# Nanobody variants against the head-to-tail stopper

Target, the head-to-tail stopper: MQVRKRPVVVEARQTGVDYDIDCEILAWSGGKLRHPDETEPNELFVIPTLEGQMVVSSGDWVIQGVKGEFYPCKPDIFAESYEEVTV

Starting nanobody, numbered sequentially along the chain: QWQLVESGGGLVQAGGSLRLSCTASGFTVSDYATGWYRQTAGNEREWVAFILRSGKTYYADSVKGRFTISRDNAKNTVYLQMNSLKPEDTAVYYCAALHYRTFTASWGQGTPVTVSS

The predicted pose of the binder on its target:
Amino acid sequence: MQVRKRPVVVEARQTGVDYDIDCEILAWSGGKLRHPDETEPNELFVIPTLEGQMVVSSGDWVIQGVKGEFYPCKPDIFAESYEEVTV
Amino acid sequence: QWQLVESGGGLVQAGGSLRLSCTASGFTVSDYATGWYRQTAGNEREWVAFILRSGKTYYADSVKGRFTISRDNAKNTVYLQMNSLKPEDTAVYYCAALHYRTFTASWGQGTPVTVSS
């Protein structure tokens, strides 16, 4: 079966631009800070999902899906998959 | 050395209020995002509230309208005013400051809060 995904407008915010923005994204997404012993360089926080915790690395986008769920997206994948809504 | 010292925890009846304090030393509290987390036995620390460098505040849904985070830069201190307390708010409350480059937290030792029915 071949299918076409319905176009939807979602909120997305990019990490790694500014410390204050990263803190806002952490709060907005309900992200969880990790202990320093559990982190690699460039990792900011994790987002809990039904399939486990997904790491948000600096530069990743965080997207709020249509059901209010949050998930990260790599910047190259984001550039291929999303476009800014302008009026 | 960055240090964070929490105080103000204790035993309170449901519906009551407490004010937690977090005094920082070794850094200026207004230069970093700071906030409060809480932890019950057997669980990971749960985010409660942030105050950003700009002074903007954010709250977990479970505490919105009941808790207020604030900052007194002259005392290098962050506060958590906790009103309309519920037994579910029983936890050890930790103050945290987010390091700029590593985005990791420095933590205080925690202050226990018990809310009885």
């Amino acid at each position: 079966m071949q299918v076409r995904k319905r176009p939807v407008v979602v909120e997305a915010r990019q990490t790694g631009v500014d410390y204050d923005i990263d803190c806002e994204i952490l709060a907005w997404s309900g992200g969880k800070l990790r202990h320093p012993d559990e982190t690699e360089p460039n990792e900011l926080f994790v987002i809990p999902t039904l399939e486990g915790q997904m790491v948000v690395s600096s530069g990743d986008w965080v997207i709020q899906g249509v059901k209010g769920e949050f998930y990260p997206c790599k910047p190259d994948i984001f550039a291929e998959s999303y476009e800014e809504v302008t009026v | 050395q960055w240090q964070l010292v929490e105080s103000g925890g204790g035993l309170v009846q449901a519906g009551g209020s407490l004010r937690l304090s977090c005094t920082a030393s070794g850094f200026t509290v207004s230069d970093y995002a700071t906030g409060w987390y809480r932890q019950t036995a057997g669980n990971e620390r749960e985010w409660v509230a942030f105050i950003l460098r700009s002074g903007k505040t954010y709250y977990a849904d479970s505490v919105k309208g009941r808790f207020t985070i604030s900052r007194d830069n002259a005392k290098n201190t962050v506060y958590l005013q906790m009103n309309s307390l519920k037994p579910e708010d029983t936890a050890v409350y930790y103050c945290a400051a987010l390091h700029y480059r590593t985005f990791t937290a420095s933590w205080g030792q925690g202050t226990p809060v018990t809310v009885s029915s």

All structures and binding effects described here were predicted computationally, not measured in the laboratory.

## CDR1 and target Tyr19

The first variant changed binder Tyr32 to Trp, at a CDR1 position that only grazed target Tyr19. The mutation made for an essentially unchanged binder in the prediction. Trp32 was just as marginal to the interface, suggesting that the larger ring found no additional surface to cover. The starting design remained the baseline.

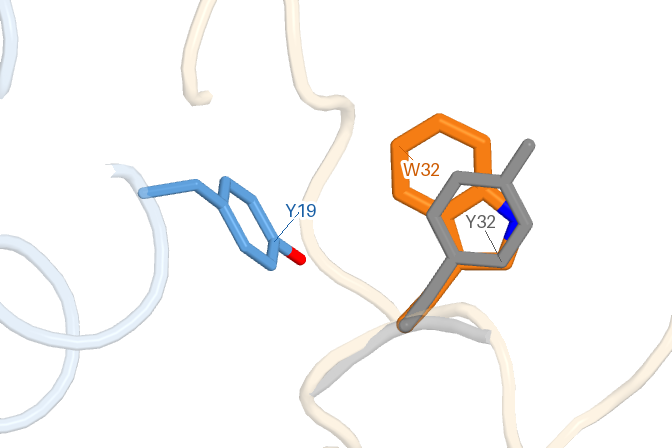
Binder Tyr32 to Trp beside target Tyr19, with the old side chain in gray, the new one in orange and the target in blue. Each close-up shows one of several predicted models, with close polar atoms joined by dashes; the text follows the consensus of the predictions, so the two can differ.

The same peripheral residue was next mutated from Tyr32 to His. With histidine in place, predicted binding was about the same as for the baseline. His32 still only brushed target Tyr19, while binder Phe103 lost contact with target Leu33. Ring size at position 32 appeared to matter little, and the mutation was not kept.

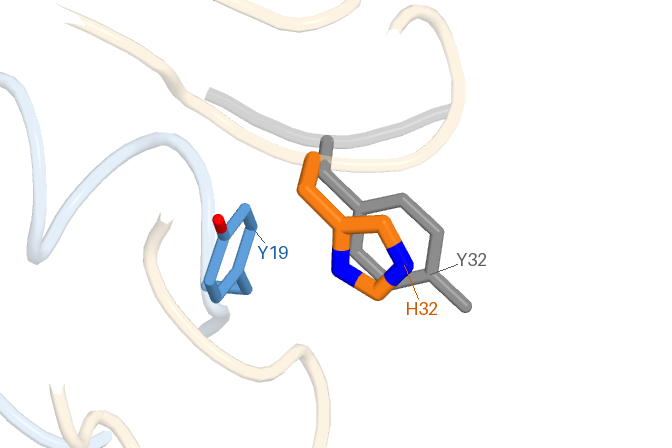
Binder Tyr32 to His beside target Tyr19.

Binder Ala33 to Leu, Phe50 to Val and His99 to Leu were introduced together. Ala33 had lain against target Tyr19 and Cys23, with a backbone hydrogen bond to the tyrosine; Phe50 had contacted target Leu26, and His99 had skimmed target Tyr19. The combination was expected to leave binding about as tight as before and was not adopted. Leu33 kept the hydrogen bond and the Cys23 contact, but Val50 and Leu99 scarcely reached target Ala27 and Tyr19, respectively. Binder Trp47, Tyr58 and Phe103 also lost packing, and the contacts did not explain why these losses were tolerated.

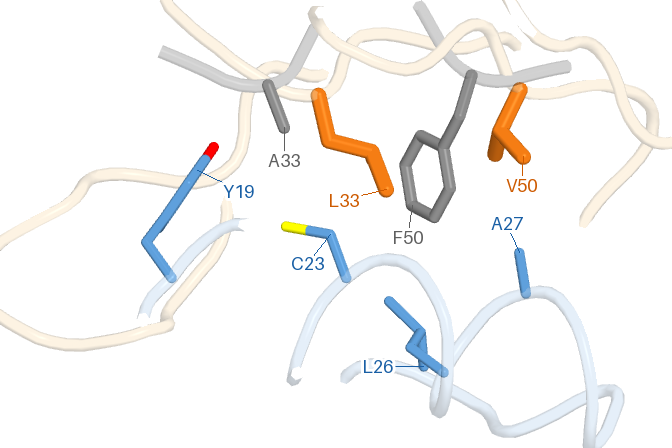
Binder Ala33 to Leu and Phe50 to Val, with target Tyr19, Cys23, Leu26 and Ala27.

## The CDRs around target Tyr19, Asp20 and Leu33

In CDR3, binder Leu98 to Phe replaced a residue that contacted target Tyr19 and Leu33 and hydrogen-bonded to the tyrosine through its backbone. Next to the baseline, this variant was predicted to bind worse. Phe98 retained all of these interactions, so the contacts offered no explanation, although a rigid, flat ring may have fitted the space less well than a branched aliphatic chain.

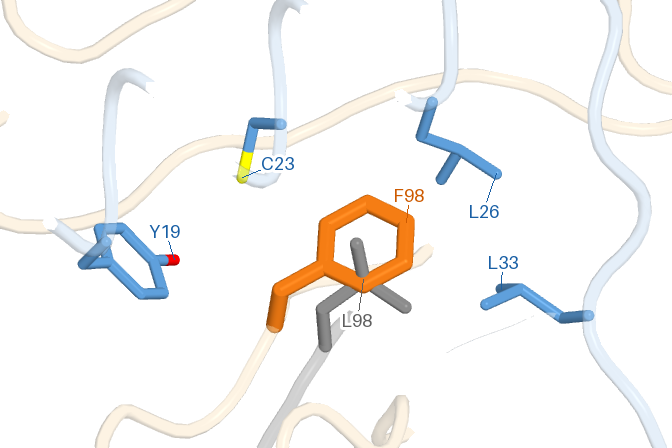
Binder Leu98 to Phe among target Tyr19, Cys23, Leu26 and Leu33.

Another variant combined binder Arg53 to Val, Lys56 to Asp and Ala105 to Tyr. Arg53 had rested on target Tyr19 and Asp20, forming a salt bridge with the latter, whereas Lys56 and Ala105 had only lightly touched target Glu24 and Leu33, respectively. In the model, these mutations rendered the nanobody far less sticky toward the target. No reliable bound arrangement emerged. Removing positive charges and adding a negative one opposite an acidic helix was plausibly unfavorable, but the individual effects could not be separated.

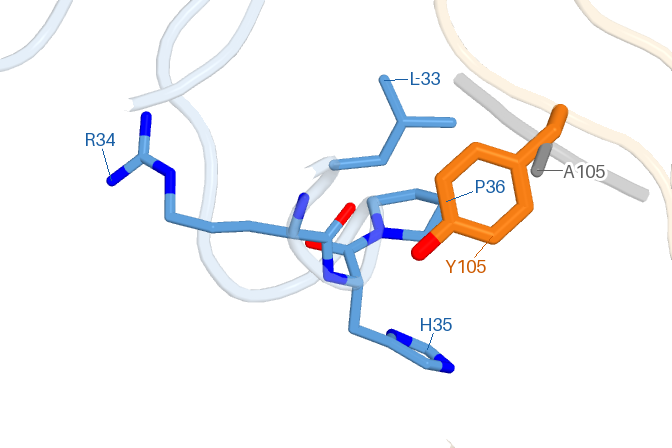
Binder Ala105 to Tyr near target Leu33, Arg34, His35 and Pro36.

Binder Arg53 to Tyr was then tested alone, again replacing the side chain that lay on target Tyr19 and paired with target Asp20. This made for a worse predicted binder, one that could not be placed on the target with confidence. A neutral tyrosine cannot form a salt bridge, so the result suggested that the charge of Arg53 mattered.

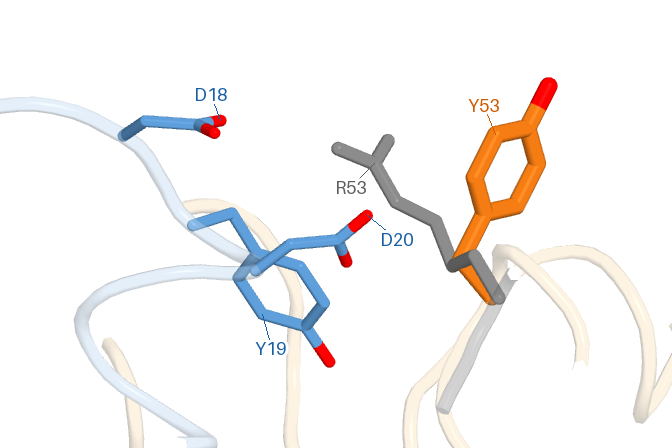
Binder Arg53 to Tyr with target Asp18, Tyr19 and Asp20.

Binder Leu98 to Lys put a charge at the position touching target Tyr19 and Leu33. With lysine there, computed binding was weaker than for the baseline. Lys98 kept its interactions with Tyr19 but lost Leu33, and binder Thr104 left target Pro36. New contacts from binder Tyr32, Arg45 and Leu52 did not compensate. A charged group was probably ill suited to these largely nonpolar surroundings.

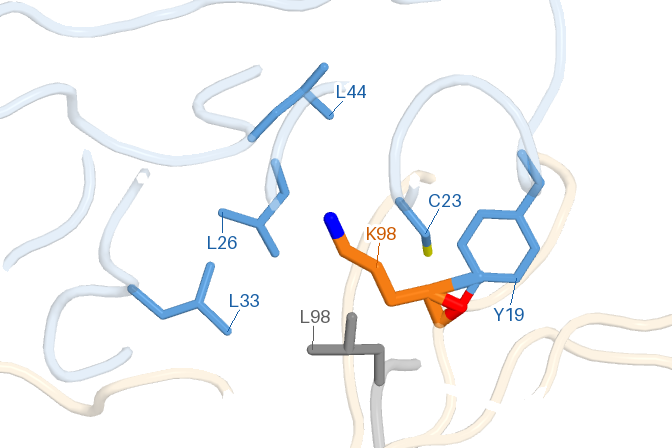
Binder Leu98 to Lys among target Tyr19, Cys23, Leu26, Leu33 and Leu44.

Binder Ala33 to Trp enlarged the CDR1 residue lying against target Tyr19 and Cys23. The mutation was expected to leave the nanobody binding less tightly. The modelled complex was too uncertain for contacts to be assigned. Since leucine had been tolerated here in a combined variant, the site may have had room for moderate growth but not for an indole ring.

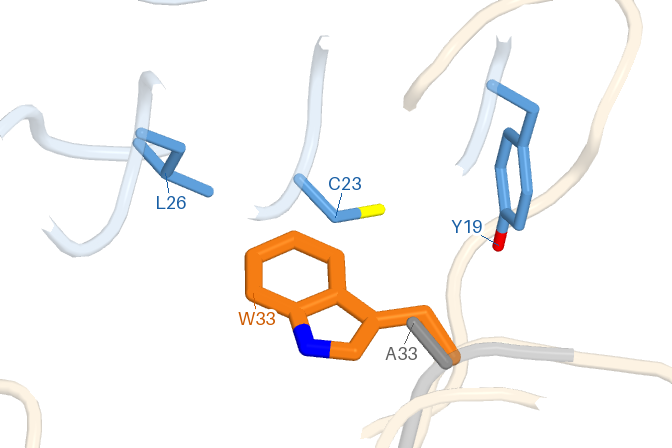
Binder Ala33 to Trp with target Tyr19, Cys23 and Leu26.

Binder Tyr100 to Arg altered a CDR3 residue that also leaned on target Tyr19. Compared with the baseline, still the starting design, this variant was predicted to bind better and was carried forward. Arg100 contacted the same tyrosine and formed no salt bridge. Longer-range attraction to the acidic target surface was a possible reason, although the contacts did not establish it.

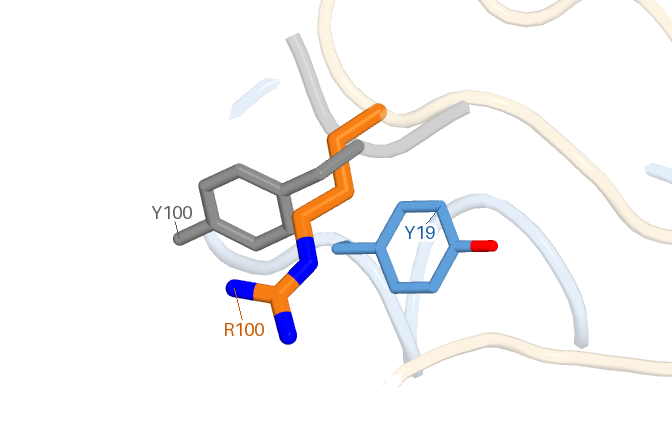
Binder Tyr100 to Arg beside target Tyr19.

## CDR3 between the target helix, loop and strand

Binder Phe103 to Tyr added a hydroxyl to a ring surrounded by target Tyr19, Asp22, Cys23 and Leu26 of the helix, Leu33 of a loop, and Leu44 and Phe45 of a strand. The mutation lowered the modelled affinity for the target. Tyr103 gained a hydrogen bond to Asp22 but packed against only Tyr19, Asp22 and Leu44, and binder Trp47 lost target Ala27. Accommodating the hydroxyl apparently cost more in nonpolar packing than the new bond returned.

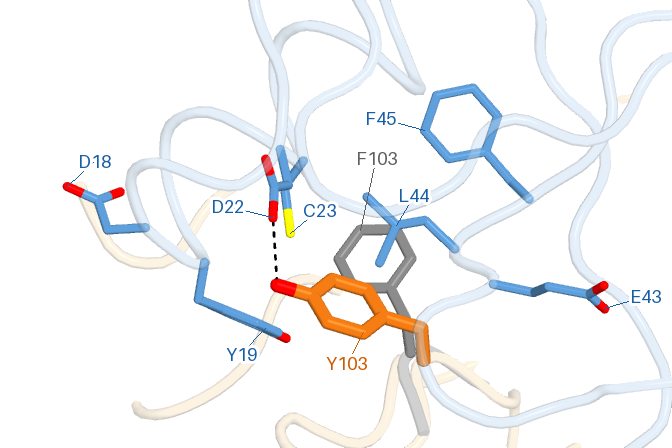
Binder Phe103 to Tyr with target residues including Tyr19, Asp22, Cys23, Leu44 and Phe45.

Binder Ala105 to Pro changed a residue that had hardly reached target Leu33. It made for a better predicted binder and entered the baseline. Pro105 settled against Leu33, although binder Phe103 lost contact with target Leu26. The proline ring probably supplied useful nonpolar surface and may also have stiffened CDR3.

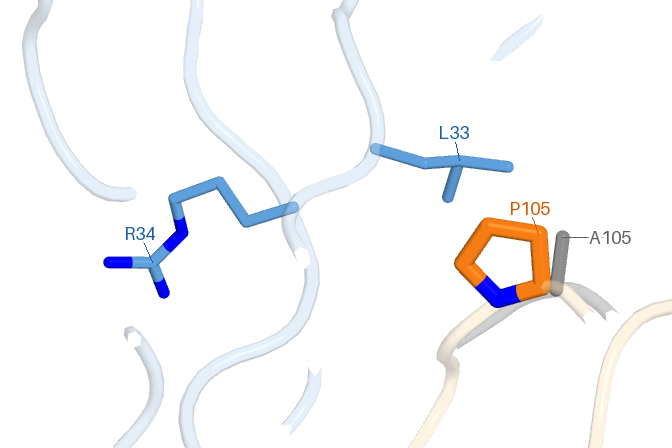
Binder Ala105 to Pro beside target Leu33 and Arg34.

Binder Leu98 to Ile moved the branch point of the side chain contacting target Tyr19 and Leu33. With isoleucine in place, predicted binding was stronger than for the baseline, and the mutation was retained. Ile98 had the same partners and backbone hydrogen bond, while binder Tyr58 lost target Ala27. These contacts did not account for the gain, which may have reflected a subtly better fit.

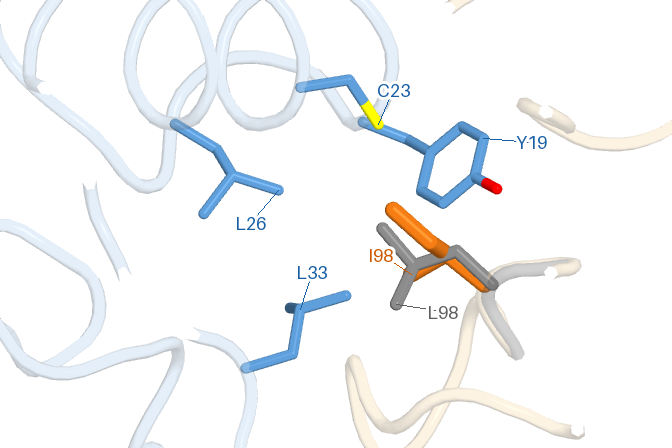
Binder Leu98 to Ile among target Tyr19, Cys23, Leu26 and Leu33.

Binder Ile98 to Val then removed one carbon from the residue spanning target Tyr19 and Leu33. By prediction, this left the nanobody less tightly bound. Val98 held on to Tyr19 but no longer reached Leu33. Binder Arg53 also lost a salt bridge to target Asp18, and binder Tyr58 a hydrogen bond to target Glu24, although Tyr58 and Phe103 regained some packing. Valine shares the branching of isoleucine, so length seemed to matter as well as shape.

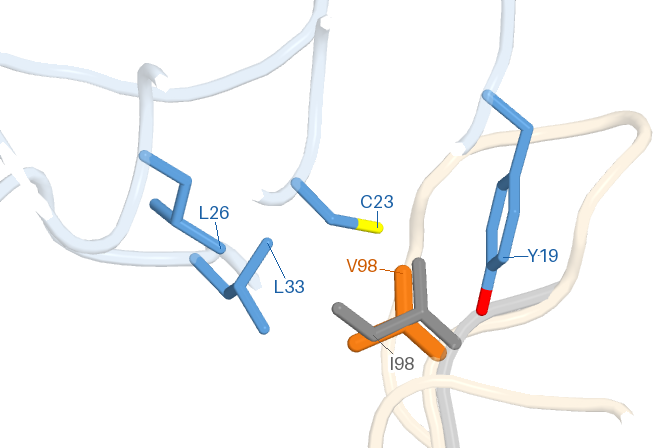
Binder Ile98 to Val among target Tyr19, Cys23, Leu26 and Leu33.

## The edge at target Pro36

Binder Thr104 to Tyr replaced a small residue resting on target Pro36. Relative to the baseline, the variant was computed to bind worse. Tyr104 kept that contact and added a hydrogen bond to target Thr39, so the contacts alone left the decline unexplained.

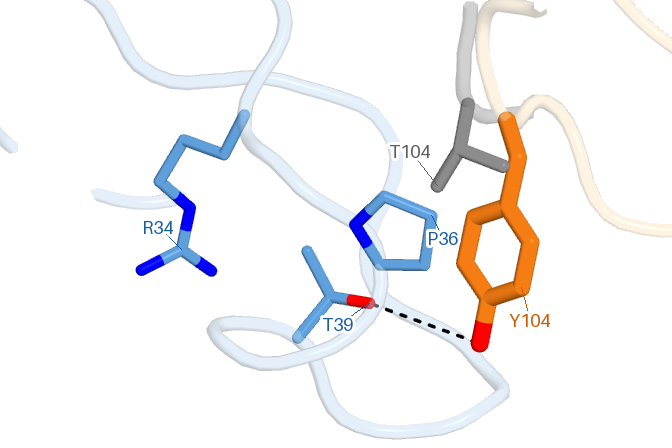
Binder Thr104 to Tyr with target Arg34, Pro36 and Thr39.

Binder Thr104 to Phe placed a ring without the hydroxyl at the same site next to target Pro36. In the model, this too rendered the nanobody less sticky than the baseline. Phe104 touched target Pro36 and Thr39, and binder Tyr37, Leu52 and Tyr58 gained contacts. However, binder Ala33 lost its packing against target Tyr19, and binder Arg53 lost both its salt bridge to target Asp18 and its packing against Asp20. The two aromatic variants suggested that bulk at position 104 was poorly accommodated, even when it added local contacts.

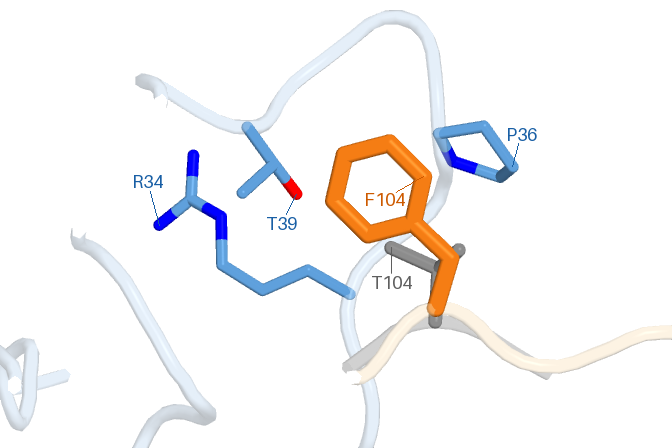
Binder Thr104 to Phe with target Arg34, Pro36 and Thr39.

## The target helix from Tyr19 to Ala27

Binder Tyr32 to His, Thr34 to Val and Tyr58 to Leu were combined. Tyr32 had grazed target Tyr19, Thr34 had lacked a consistent target partner, and Tyr58 had both packed against and hydrogen-bonded to target Glu24. Together the mutations made for a better predicted binder, which became the baseline. His32 stayed peripheral, Val34 made no stable contact, and Leu58 lay against Glu24 without the hydrogen bond. Binder Leu52 gained target Cys23, binder Ser54 formed backbone and side-chain hydrogen bonds to target Asp20, and binder Phe50 lost target Ala27. CDR2 may have seated more favorably on the helix, but no single mutation could be credited; His32 alone had been neutral in the starting design.

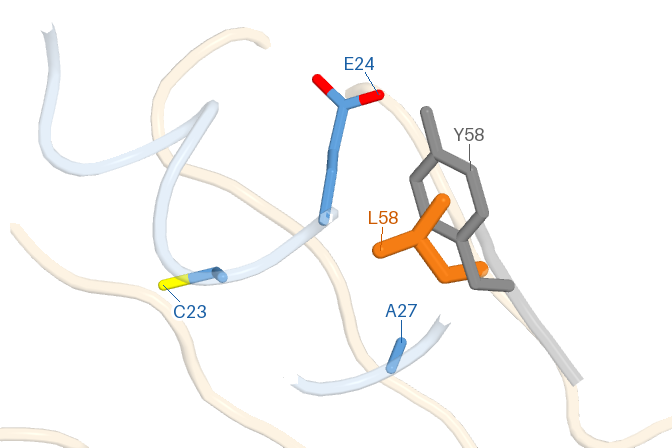
Binder Tyr58 to Leu with target Cys23, Glu24 and Ala27.

The next variant carried binder Leu58 to Lys, Arg100 to Leu and Phe103 to Ile. Leu58 had contacted target Glu24, Arg100 target Tyr19, and Phe103 target Tyr19, Asp22, Cys23, Leu33, Leu44 and Phe45. With all three in place, predicted binding was far weaker than for the baseline. Lys58 and Leu100 kept their partners, but Ile103 lost Cys23, Leu33 and Phe45. Binder Leu52 also left target Cys23 and binder Arg53 lost its bridge to target Asp18, while binder Phe50 and Ile98 gained packing. An underfilled pocket at position 103 and the removal of Arg100 were plausible contributors, though neither was isolated here.

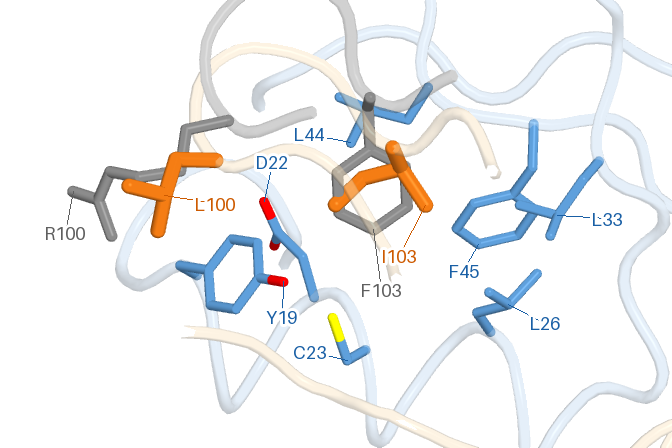
Binder Phe103 to Ile and Arg100 to Leu, with target Tyr19, Asp22, Cys23, Leu26, Leu33, Leu44 and Phe45.

Binder Leu52 to Val shortened a CDR2 side chain lying across target Asp20, Cys23 and Glu24. The mutation was expected to leave binding about as tight, and the baseline was kept. Val52 touched only Asp20, and binder Ser54 lost its side-chain hydrogen bond to that residue. These interactions may therefore have contributed relatively little.

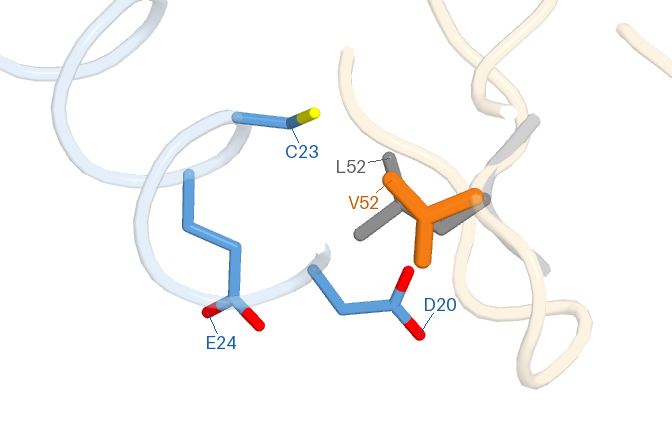
Binder Leu52 to Val with target Asp20, Cys23 and Glu24.

## The whole interface

The best design carried Tyr32 to His, Thr34 to Val, Tyr58 to Leu, Leu98 to Ile, Tyr100 to Arg and Ala105 to Pro. It was predicted to bind far better than the starting nanobody, with a confidently modelled interface.

Its sequence was: QWQLVESGGGLVQAGGSLRLSCTASGFTVSDHAVGWYRQTAGNEREWVAFILRSGKTLYADSVKGRFTISRDNAKNTVYLQMNSLKPEDTAVYYCAAIHRRTFTPSWGQGTPVTVSS

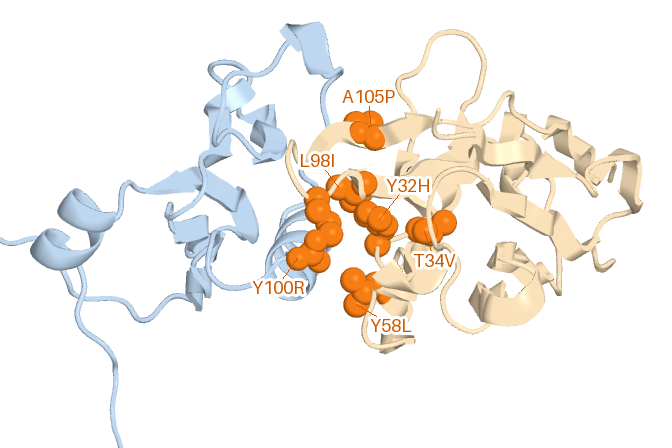
The final complex, with the target in pale blue, the binder in pale orange and side chains differing from the start as orange spheres.

The predictions favored a closely fitted nonpolar CDR3 around target Tyr19 and Leu33. Binder Phe103 reached from the target helix to the strand, Ile98 was the best of the side chains tried at its position, and Pro105 added packing against Leu33. The backbones of binder residues 33 and 98 hydrogen-bonded to Tyr19, and arginine was preferred to tyrosine beside it at binder position 100.

Along the acidic stretch of the target, the predictions favored positive charge and hydrogen-bond donors flanked by nonpolar residues. In the final model, binder Arg53 paired with target Asp18 and Asp20, binder Lys56 paired with target Glu24, and binder Ser54 bonded to Asp20. Binder Trp47, Phe50, Leu52 and Leu58 covered the adjoining helix surface, and positions 32 and 52 tolerated the substitutions tried.

The predictions argued against replacing binder Arg53 or Phe103, against tryptophan at 33 or aromatic rings at 104, and against an aromatic, charged or shorter side chain at 98. Overall, they favored matching shape and charge over simply adding bulk or hydrogen bonds.